The target was the exodeoxyribonuclease 7 small subunit from Hahellaceae.

Target sequence: MKLADFENTLQQLEGLVQKLERGDLSLDESLSVYEQGISLSRHCQQALQTAEQKVTLLSREAIAALQKSGDGKVPTPEEEAGR

Starting binder: SEEIKELKRLIKELKKLIKEFIKQIDEMVKLEKKIKEIEEENEEDDDIEKRLIRKIEEAIEKLIDLIREIKAVLEEIINILIKLIKEAKN

This is the structural model for those sequences.
């Protein structure tokens, strides 16, 4: 999920709440709006969990690259197991 | 209803957090660009590298904190929507 997808999800959530605020919805329409809101929110949560994992991994790789050019050591045993 | 007012408040908060999240990603991209410029200069300035590592670590912490805050706000939104479904079925 890209950054533009988060903004699009936010716009969709805003639109759903505006529909609820007007109060013109039937029961079926209201239930559909609630379910759409849950689906959008859960999709966004899953994308954020993936982004958290990617941020952590990419940042460790960037720090390791700097340390290799400067100090020449990478501390994790798993990355150095073949040596 | 009171649930709809709370949804509006949470979406406002979500909007603010997403703006900050995008801003922090832009700052991270700038840091990565600076690392590439230092590598191209072939300078072995240990002090500059240590400062960049510290800035990267701080940026990671801020991004992770923002991600967790956004996930929590989304969870609150989900809980209200579930409550509204239950009320509508009664």
């Amino acid at each position: 999920m890209k950054l533009a997808d988060f903004e699009n999800t936010l716009q969709q959530l805003e639109g759903l709440v505006q529909k609820l605020e007007r109060g013109d919805l039937s029961l079926d329409e209201s239930l559909s709006v609630y379910e759409q809101g849950i689906s959008l929110s859960r999709h966004c949560q899953q994308a954020l969990q993936t982004a958290e994992q990617k941020v952590t991994l990419l940042s460790r790789e960037a720090i390791a690259a700097l340390q290799k050019s400067g100090d020449g050591k990478v501390p994790t045993p798993e990355e150095e197991a073949g040596r | 209803s009171e649930e709809i007012k709370e949804l509006k408040r949470l979406i406002k908060e979500l909007k603010k957090l997403i703006k900050e999240f995008i801003k922090q990603i832009d700052e991270m991209v700038k840091l990565e660009k600076k690392i590439k410029e230092i590598e191209e200069e072939n300078e072995e300035d240990d002090d500059i590298e240590k400062r960049l590592i510290r800035k990267i670590e701080e940026a990671i912490e801020k991004l992770i904190d923002l991600i967790r805050e956004i996930k929590a706000v989304l969870e609150e939104i989900i809980n209200i929507l579930i409550k509204l479904i239950k009320e509508a079925k009664n």

All structures and binding outcomes described here were computed, not measured.

## Step 1: Position 81

L81->F left predicted binding about level with the starting design, which remained the reference, the best design so far. In the binder's second helix, L81 lay against the target's Y34, G37 and I38, and phenylalanine kept those partners. Glycine has no side chain, which probably left room for the ring, but the extra bulk brought no clear benefit.

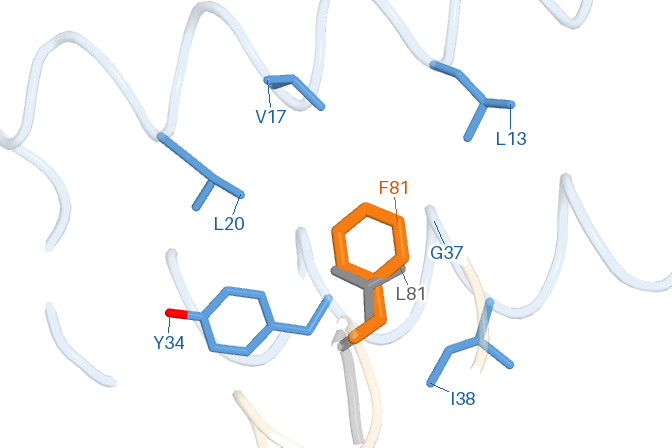
L81->F beside target Y34, G37 and I38, with the old side chain gray, the new one orange and target residues blue. Dashes in these pictures mark polar contacts in a single prediction; the text follows the consensus of the predictions, so the two can differ.

## Step 2: Position 67

With I67->L, the modelled interface deteriorated. Midway along the second helix, isoleucine had touched target L48, A51 and E52. Leucine lost A51, and binder F21 also parted from target F6. The two side chains differ only in where they branch, so shape probably mattered here. I67 stayed.

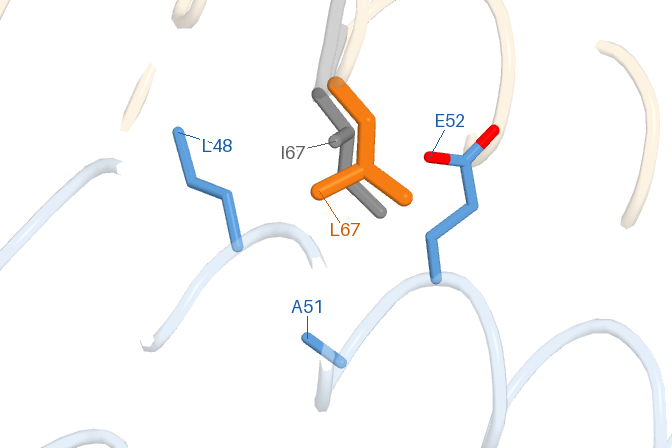
I67->L with target L48, A51 and E52.

## Step 3: Positions 8, 71 and 74

K8->V + K71->L + L74->A was strongly disfavored by the calculation and was dropped. Both lysines gave up salt bridges, K8 to target E21 and K71 to target E52, although L71 picked up target Q45 and Q49 as packing partners. Binder L74 had spanned target S41, C44 and Q45, whereas alanine reached only Q45, and the first helix shed some packing too. A cavity at position 74 is a plausible cause, but no change was tested alone.

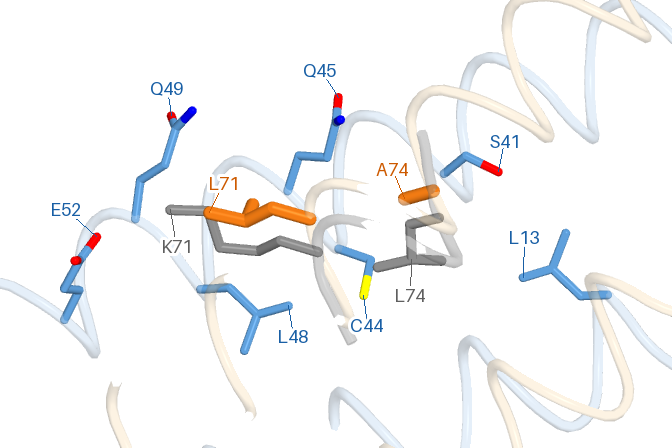
K71->L and L74->A near target S41, C44, Q45, L48, Q49 and E52.

## Step 4: Positions 21, 78 and 81

Computed binding went down sharply with F21->W + I78->V + L81->V, and the reference stood. The variant could not be placed reliably on the target, so its contacts are unknown. Previously, binder F21 had met target L3 and F6, I78 had met S41 and R42, and L81 had covered the patch around G37. Enlarging one hydrophobic side chain while shrinking two others may have spoiled the fit.

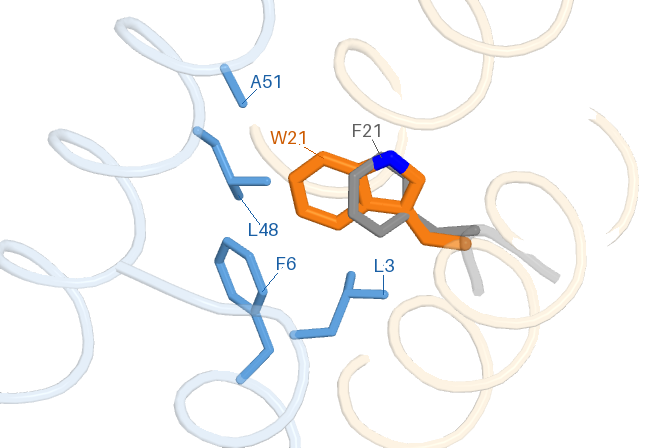
F21->W overlaid on the reference pose, with target L3, F6, L48 and A51.

## Step 5: Positions 70, 82 and 84

I70->E + I82->V + L84->I was predicted to diminish binding greatly and was set aside. Again, no dependable binding arrangement emerged. In the reference, binder I70 rested on target L48 and binder L84 on target Y34, while I82 only grazed the target. A carboxylate against leucine would be costly to bury, making E70 a reasonable but unproven suspect.

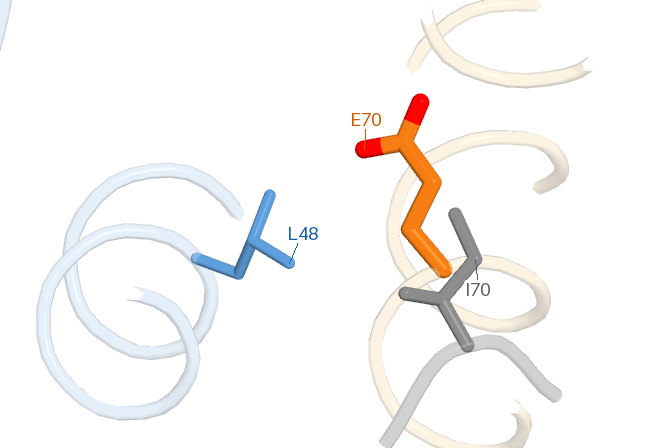
I70->E next to target L48.

## Step 6: Positions 15, 53 and 68

The calculation disfavored K15->P + I53->S + R68->T, so the reference was retained. Proline removed the salt bridge from binder K15 to target E14, and threonine removed that from binder R68 to target E52. Serine barely reached target L66, where isoleucine had engaged both I63 and L66. Proline also lacks the amide hydrogen needed for helical bonding, which may explain why contacts shifted along the first helix.

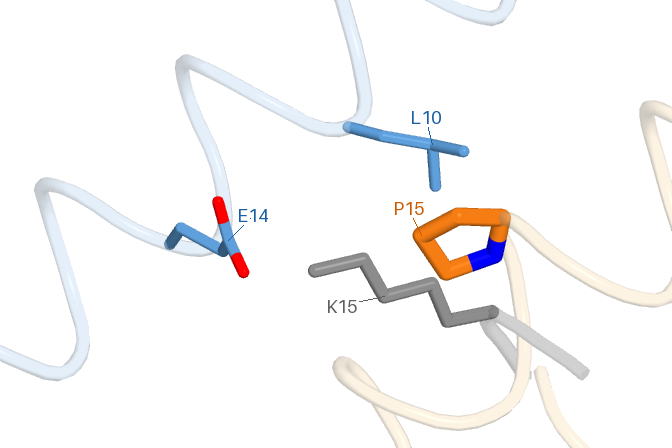
K15->P with target L10 and E14.

## Step 7: Position 87

E87->A made no appreciable difference to computed binding and was not adopted. Near the end of the second helix, neither side chain held a steady contact with the target. Elsewhere, binder K15 stopped packing against target E14 and binder F21 left target F6, at no evident cost.

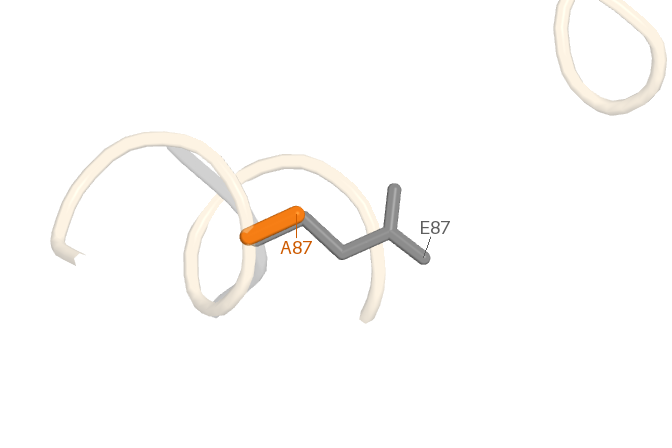
E87->A, with no target residue close enough to be drawn.

## Step 8: Positions 60, 71 and 82

With I60->Y + K71->M + I82->E, the modelled interface improved, and this variant became the reference. Tyrosine kept isoleucine's contacts with target V55 and S59 and extended to L58. Methionine gave up lysine's salt bridge to target E52, but preserved the backbone hydrogen bond to Q45 and the packing on L48 while adding Q49. Glutamate turned a marginal contact into a salt bridge with target R42. Broader packing and charge pairing could each have contributed, and this step did not separate them.

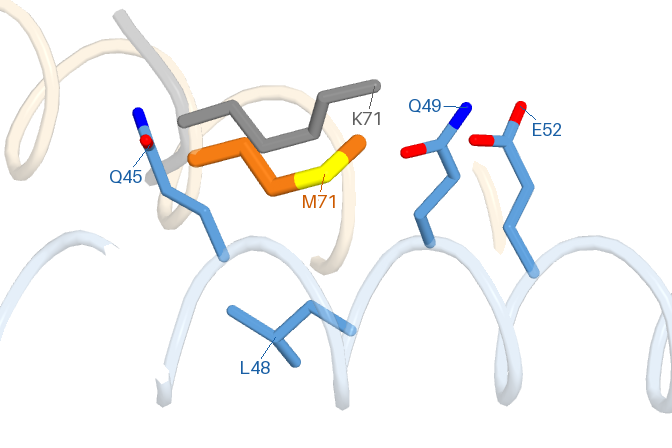
K71->M among target Q45, L48, Q49 and E52.

## Step 9: Position 60

Y60->F was expected to hurt binding, and tyrosine stayed. Both rings lay against target V55, L58 and S59, so the contacts did not explain the difference. Since only the hydroxyl was removed, its polarity may suit this site, although no hydrogen bond to the target was identified.

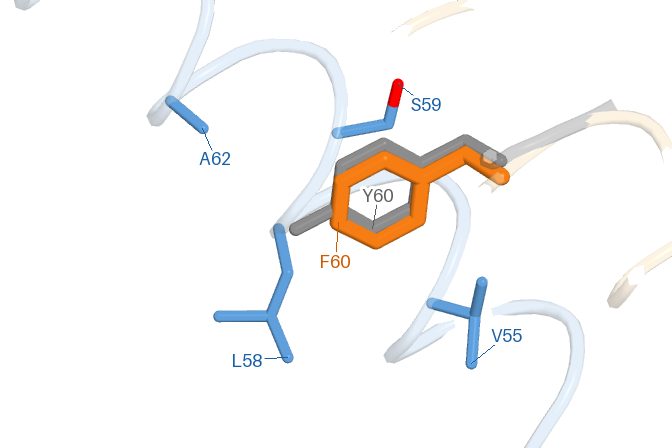
Y60->F beside target V55, L58, S59 and A62.

## Step 10: Positions 53, 64 and 77

I53->N + I64->K + I77->S sent computed binding steeply down and was discarded. Asparagine still touched target L66. Lysine kept V55 and exchanged E52 for T56 without forming a salt bridge, and serine lost isoleucine's faint contact with target S41. These modest shifts hardly accounted for so large a drop. Replacing three hydrophobic residues with polar ones may have weakened the binder's own helix packing as well as the interface.

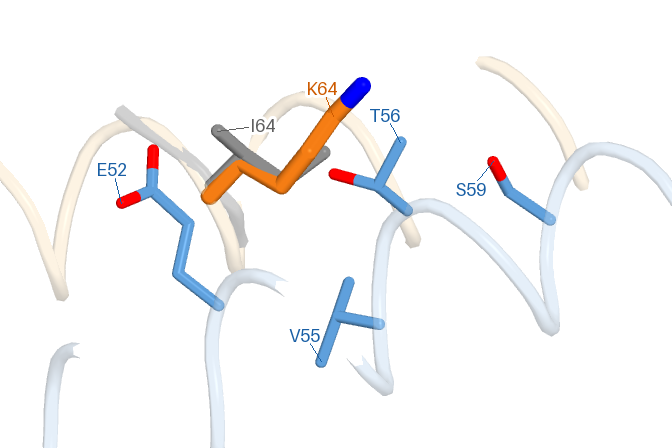
I64->K near target E52, V55, T56 and S59.

## Step 11: Positions 8, 49 and 70

The calculation was indifferent to K8->R + E49->V + I70->A, and the reference was unchanged. In the first helix, arginine formed salt bridges with target E14 and E21, where lysine had paired with E21 alone. Valine lost glutamate's hydrogen bond to the backbone of target G70, and alanine scarcely reached target L48. Gains and losses may have cancelled, but a large side chain at binder position 70 was not essential in this combination.

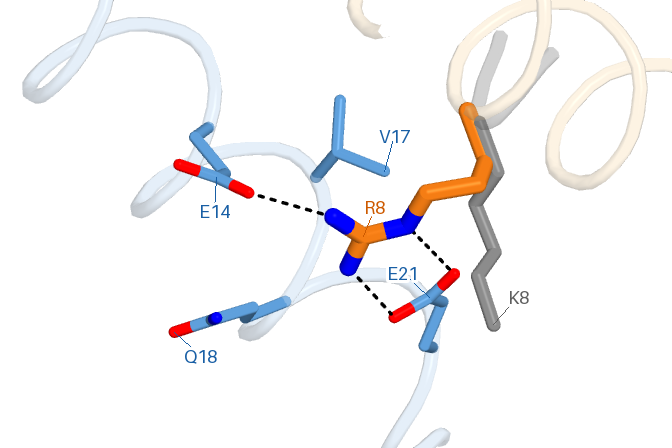
K8->R with target E14, V17, Q18 and E21.

## Step 12: Position 82

Predicted binding held steady with E82->Q, which was not kept. The neutral amide lost the salt bridge to target R42 and only brushed R42 and I38. Water competes well for exposed charges, which may be why the pair was worth so little. It was therefore unlikely to be the main source of the gain in step 8.

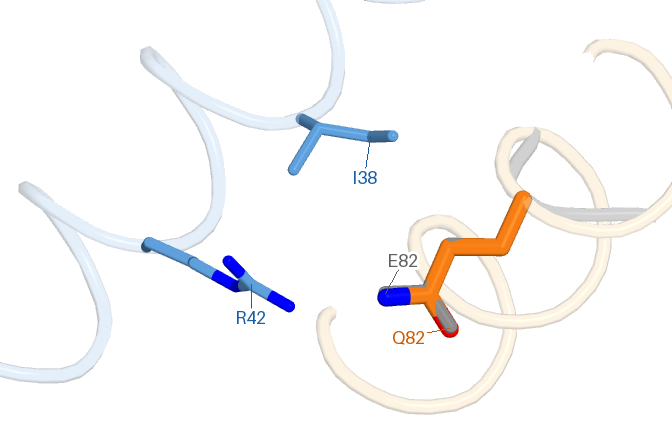
E82->Q beside target I38 and R42.

## Step 13: Position 22

I22->V neither boosted nor diminished predicted binding, and isoleucine was retained. Shorter by one carbon, valine still met target L3 but no longer reached E7. The hydrophobic contact that survived was probably the more useful one for this first-helix position.

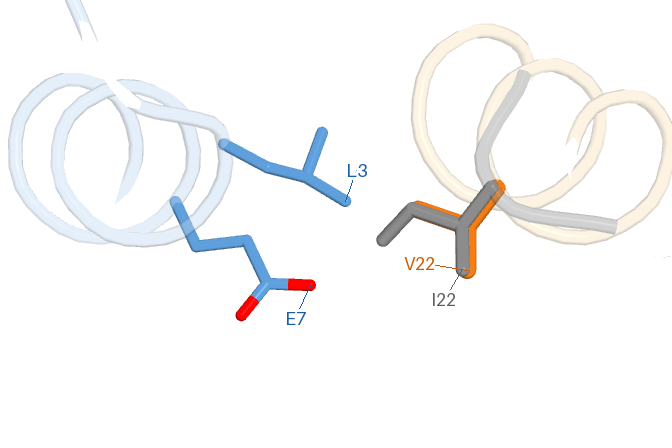
I22->V with target L3 and E7.

## Step 14: Positions 67, 81 and 82

I67->L + L81->F + E82->Q left the modelled interface about as good as the reference, which stayed in place. Leucine lost target L48 and A51, keeping only E52. Phenylalanine again covered Y34, G37 and I38, and glutamine traded the R42 salt bridge for packing on I38. The penalty seen for L67 in step 2 did not appear, so it seems to depend on the surrounding sequence. The contacts did not reveal what compensated.

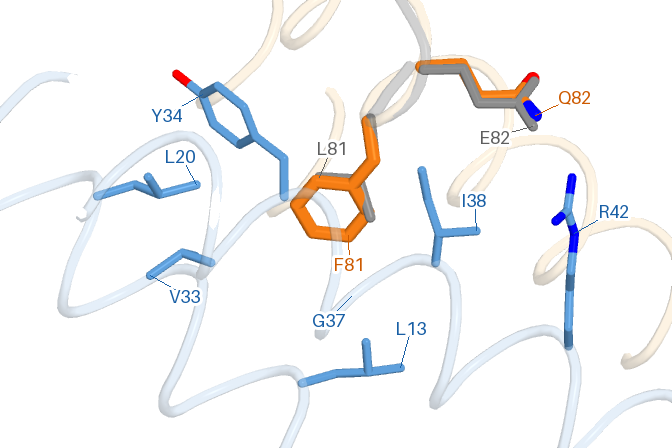
L81->F and E82->Q near target Y34, G37, I38 and R42.

## Step 15: Positions 4, 60 and 84

For I4->E + Y60->F + L84->H, computed binding went far down, and the variant was rejected. The binder adopted a different pose. Position 4 moved from target L20 and E21 to I63 and Q67, position 84 from Y34 to A62 and L66, and position 60 to a patch including V17, L20 and Y34. Polar replacements near both ends of the binder may have released hydrophobic contacts that set its orientation. F60 had also been unfavorable alone.

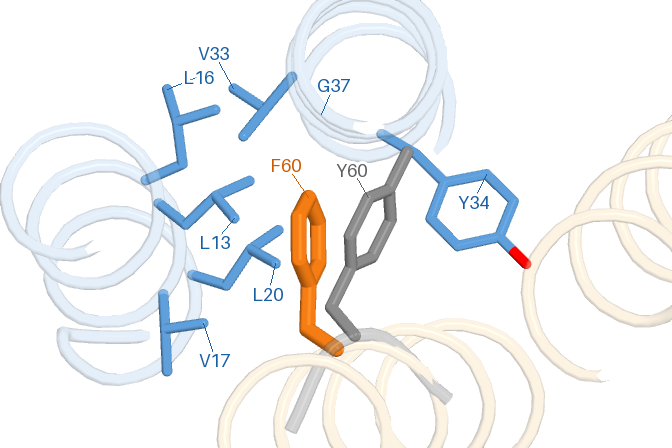
Y60->F, with the old binder overlaid on the new pose, near target V17, L20, V33 and Y34.

## Step 16: Position 57

E57->I was predicted to boost binding and was carried forward as the new reference. Early in the second helix, glutamate had lain against target I63, a nonpolar partner with nothing to offer its charge. Isoleucine contacted both A62 and I63. Nearby, binder I53 gained target A62 and binder K50 gained L66 and S69, although binder I64 lost target E52. A better hydrophobic match probably seated this stretch of helix more snugly.

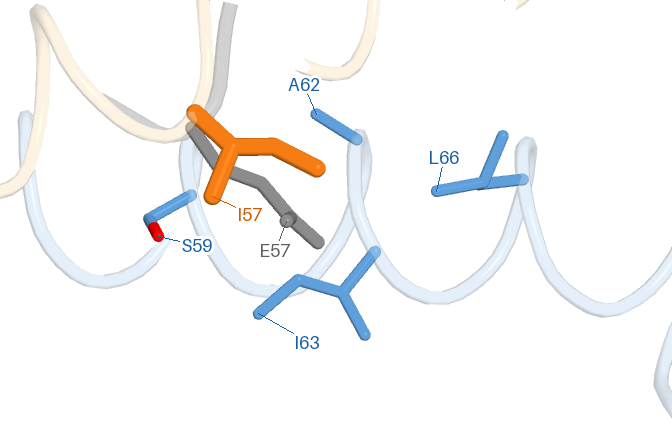
E57->I, with the old binder overlaid on the new pose, beside target S59, A62, I63 and L66.

## Step 17: Positions 21, 62 and 84

F21->V + K62->R + L84->M had little net effect on predicted binding and was not taken up. Valine lost target F6 and hardly touched L3, but binder I18 shifted from target L10 onto L3, F6 and E7, perhaps filling in for the missing ring. Methionine maintained the contact with target Y34, and neither basic residue at binder position 62 engaged the target steadily.

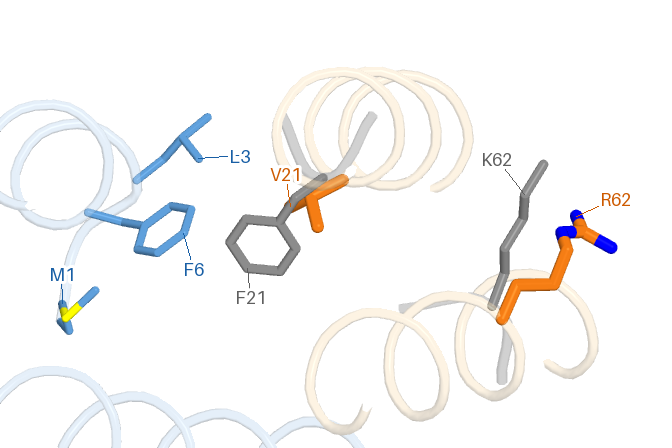
F21->V and K62->R, with target M1, L3 and F6.

## Step 18: Positions 14, 71 and 82

The modelled interface deteriorated severely with L14->K + M71->E + E82->W, leaving the reference as it was. The binder settled in another pose. K14 paired with target E52, far from leucine's former partner L10. E71 left target Q45, L48 and Q49 for F6, ending up near the like charge of E7, and W82 met target L58 instead of R42. Charges at two positions used for nonpolar packing probably undermined the original arrangement, though tryptophan may have contributed.

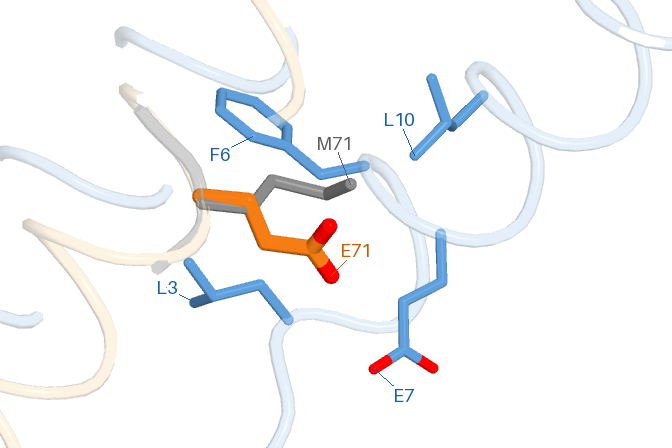
M71->E, with the old binder overlaid on the new pose, near target L3, F6, E7 and L10.

## Step 19: Positions 54, 68 and 84

Computed binding was essentially unchanged by R54->N + R68->L + L84->M, and the reference was kept. Asparagine largely withdrew from target L66, leucine gave up the salt bridge to target E52, and methionine again held Y34. Binder A88 also lost target L31. Neither arginine appeared indispensable in this combination.

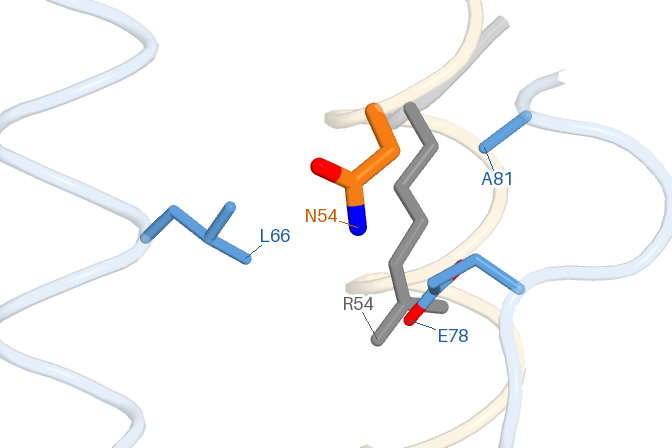
R54->N with target L66, E78 and A81.

## The resulting binder

The best design overall came from step 16 and differed from the start by E57->I + I60->Y + K71->M + I82->E. Its modelled interface was confident, and its predicted binding was far better than that of the starting design.

Final sequence: SEEIKELKRLIKELKKLIKEFIKQIDEMVKLEKKIKEIEEENEEDDDIEKRLIRKIIEAYEKLIDLIREIMAVLEEIINILEKLIKEAKN

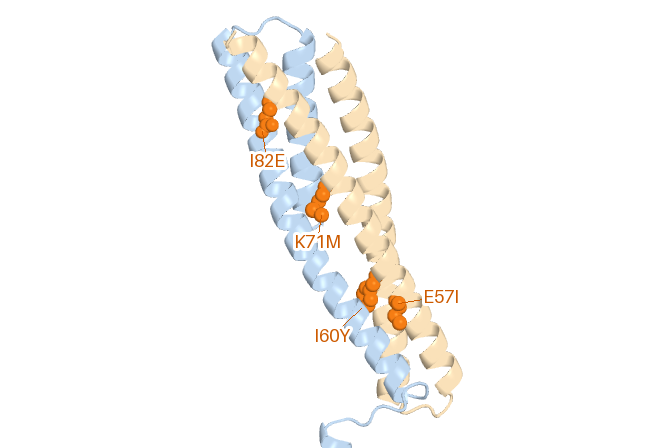
The final complex, with the target pale blue, the binder pale orange and the side chains that differ from the start as orange spheres.

## What the predictions favored

The predictions favored a long, mostly hydrophobic face on both binder helices. On the first, I4, L7, I11, L14, I18, F21 and I22 covered the target from L3 to E21. On the second, I53, I64, I67, L74, I78, L81, L84 and I85 followed the target from L66 back to L31.

The best-supported choices were isoleucine over glutamate at binder position 57, facing target A62 and I63, and tyrosine over phenylalanine at 60, facing V55, L58 and S59. Isoleucine was the safer option at 67. Methionine suited position 71, against target L48 and Q49, though its contribution was never isolated. Position 81 accepted leucine or phenylalanine, and 84 leucine or methionine. Smaller nonpolar residues were tolerated at 22 and, alongside other changes, at 21 and 70.

Salt bridges to target E14, E21, R42 and E52 accompanied this packing, but the only one removed by a single change, to R42, was dispensable. The calculations argued against charged or polar replacements at binder positions 4, 14, 53, 64 and 70, glutamate at 71, proline within the first helix, and alanine at 74. Those warnings all came from combined changes, so they support preserving the hydrophobic face as a whole more firmly than any rule for one position.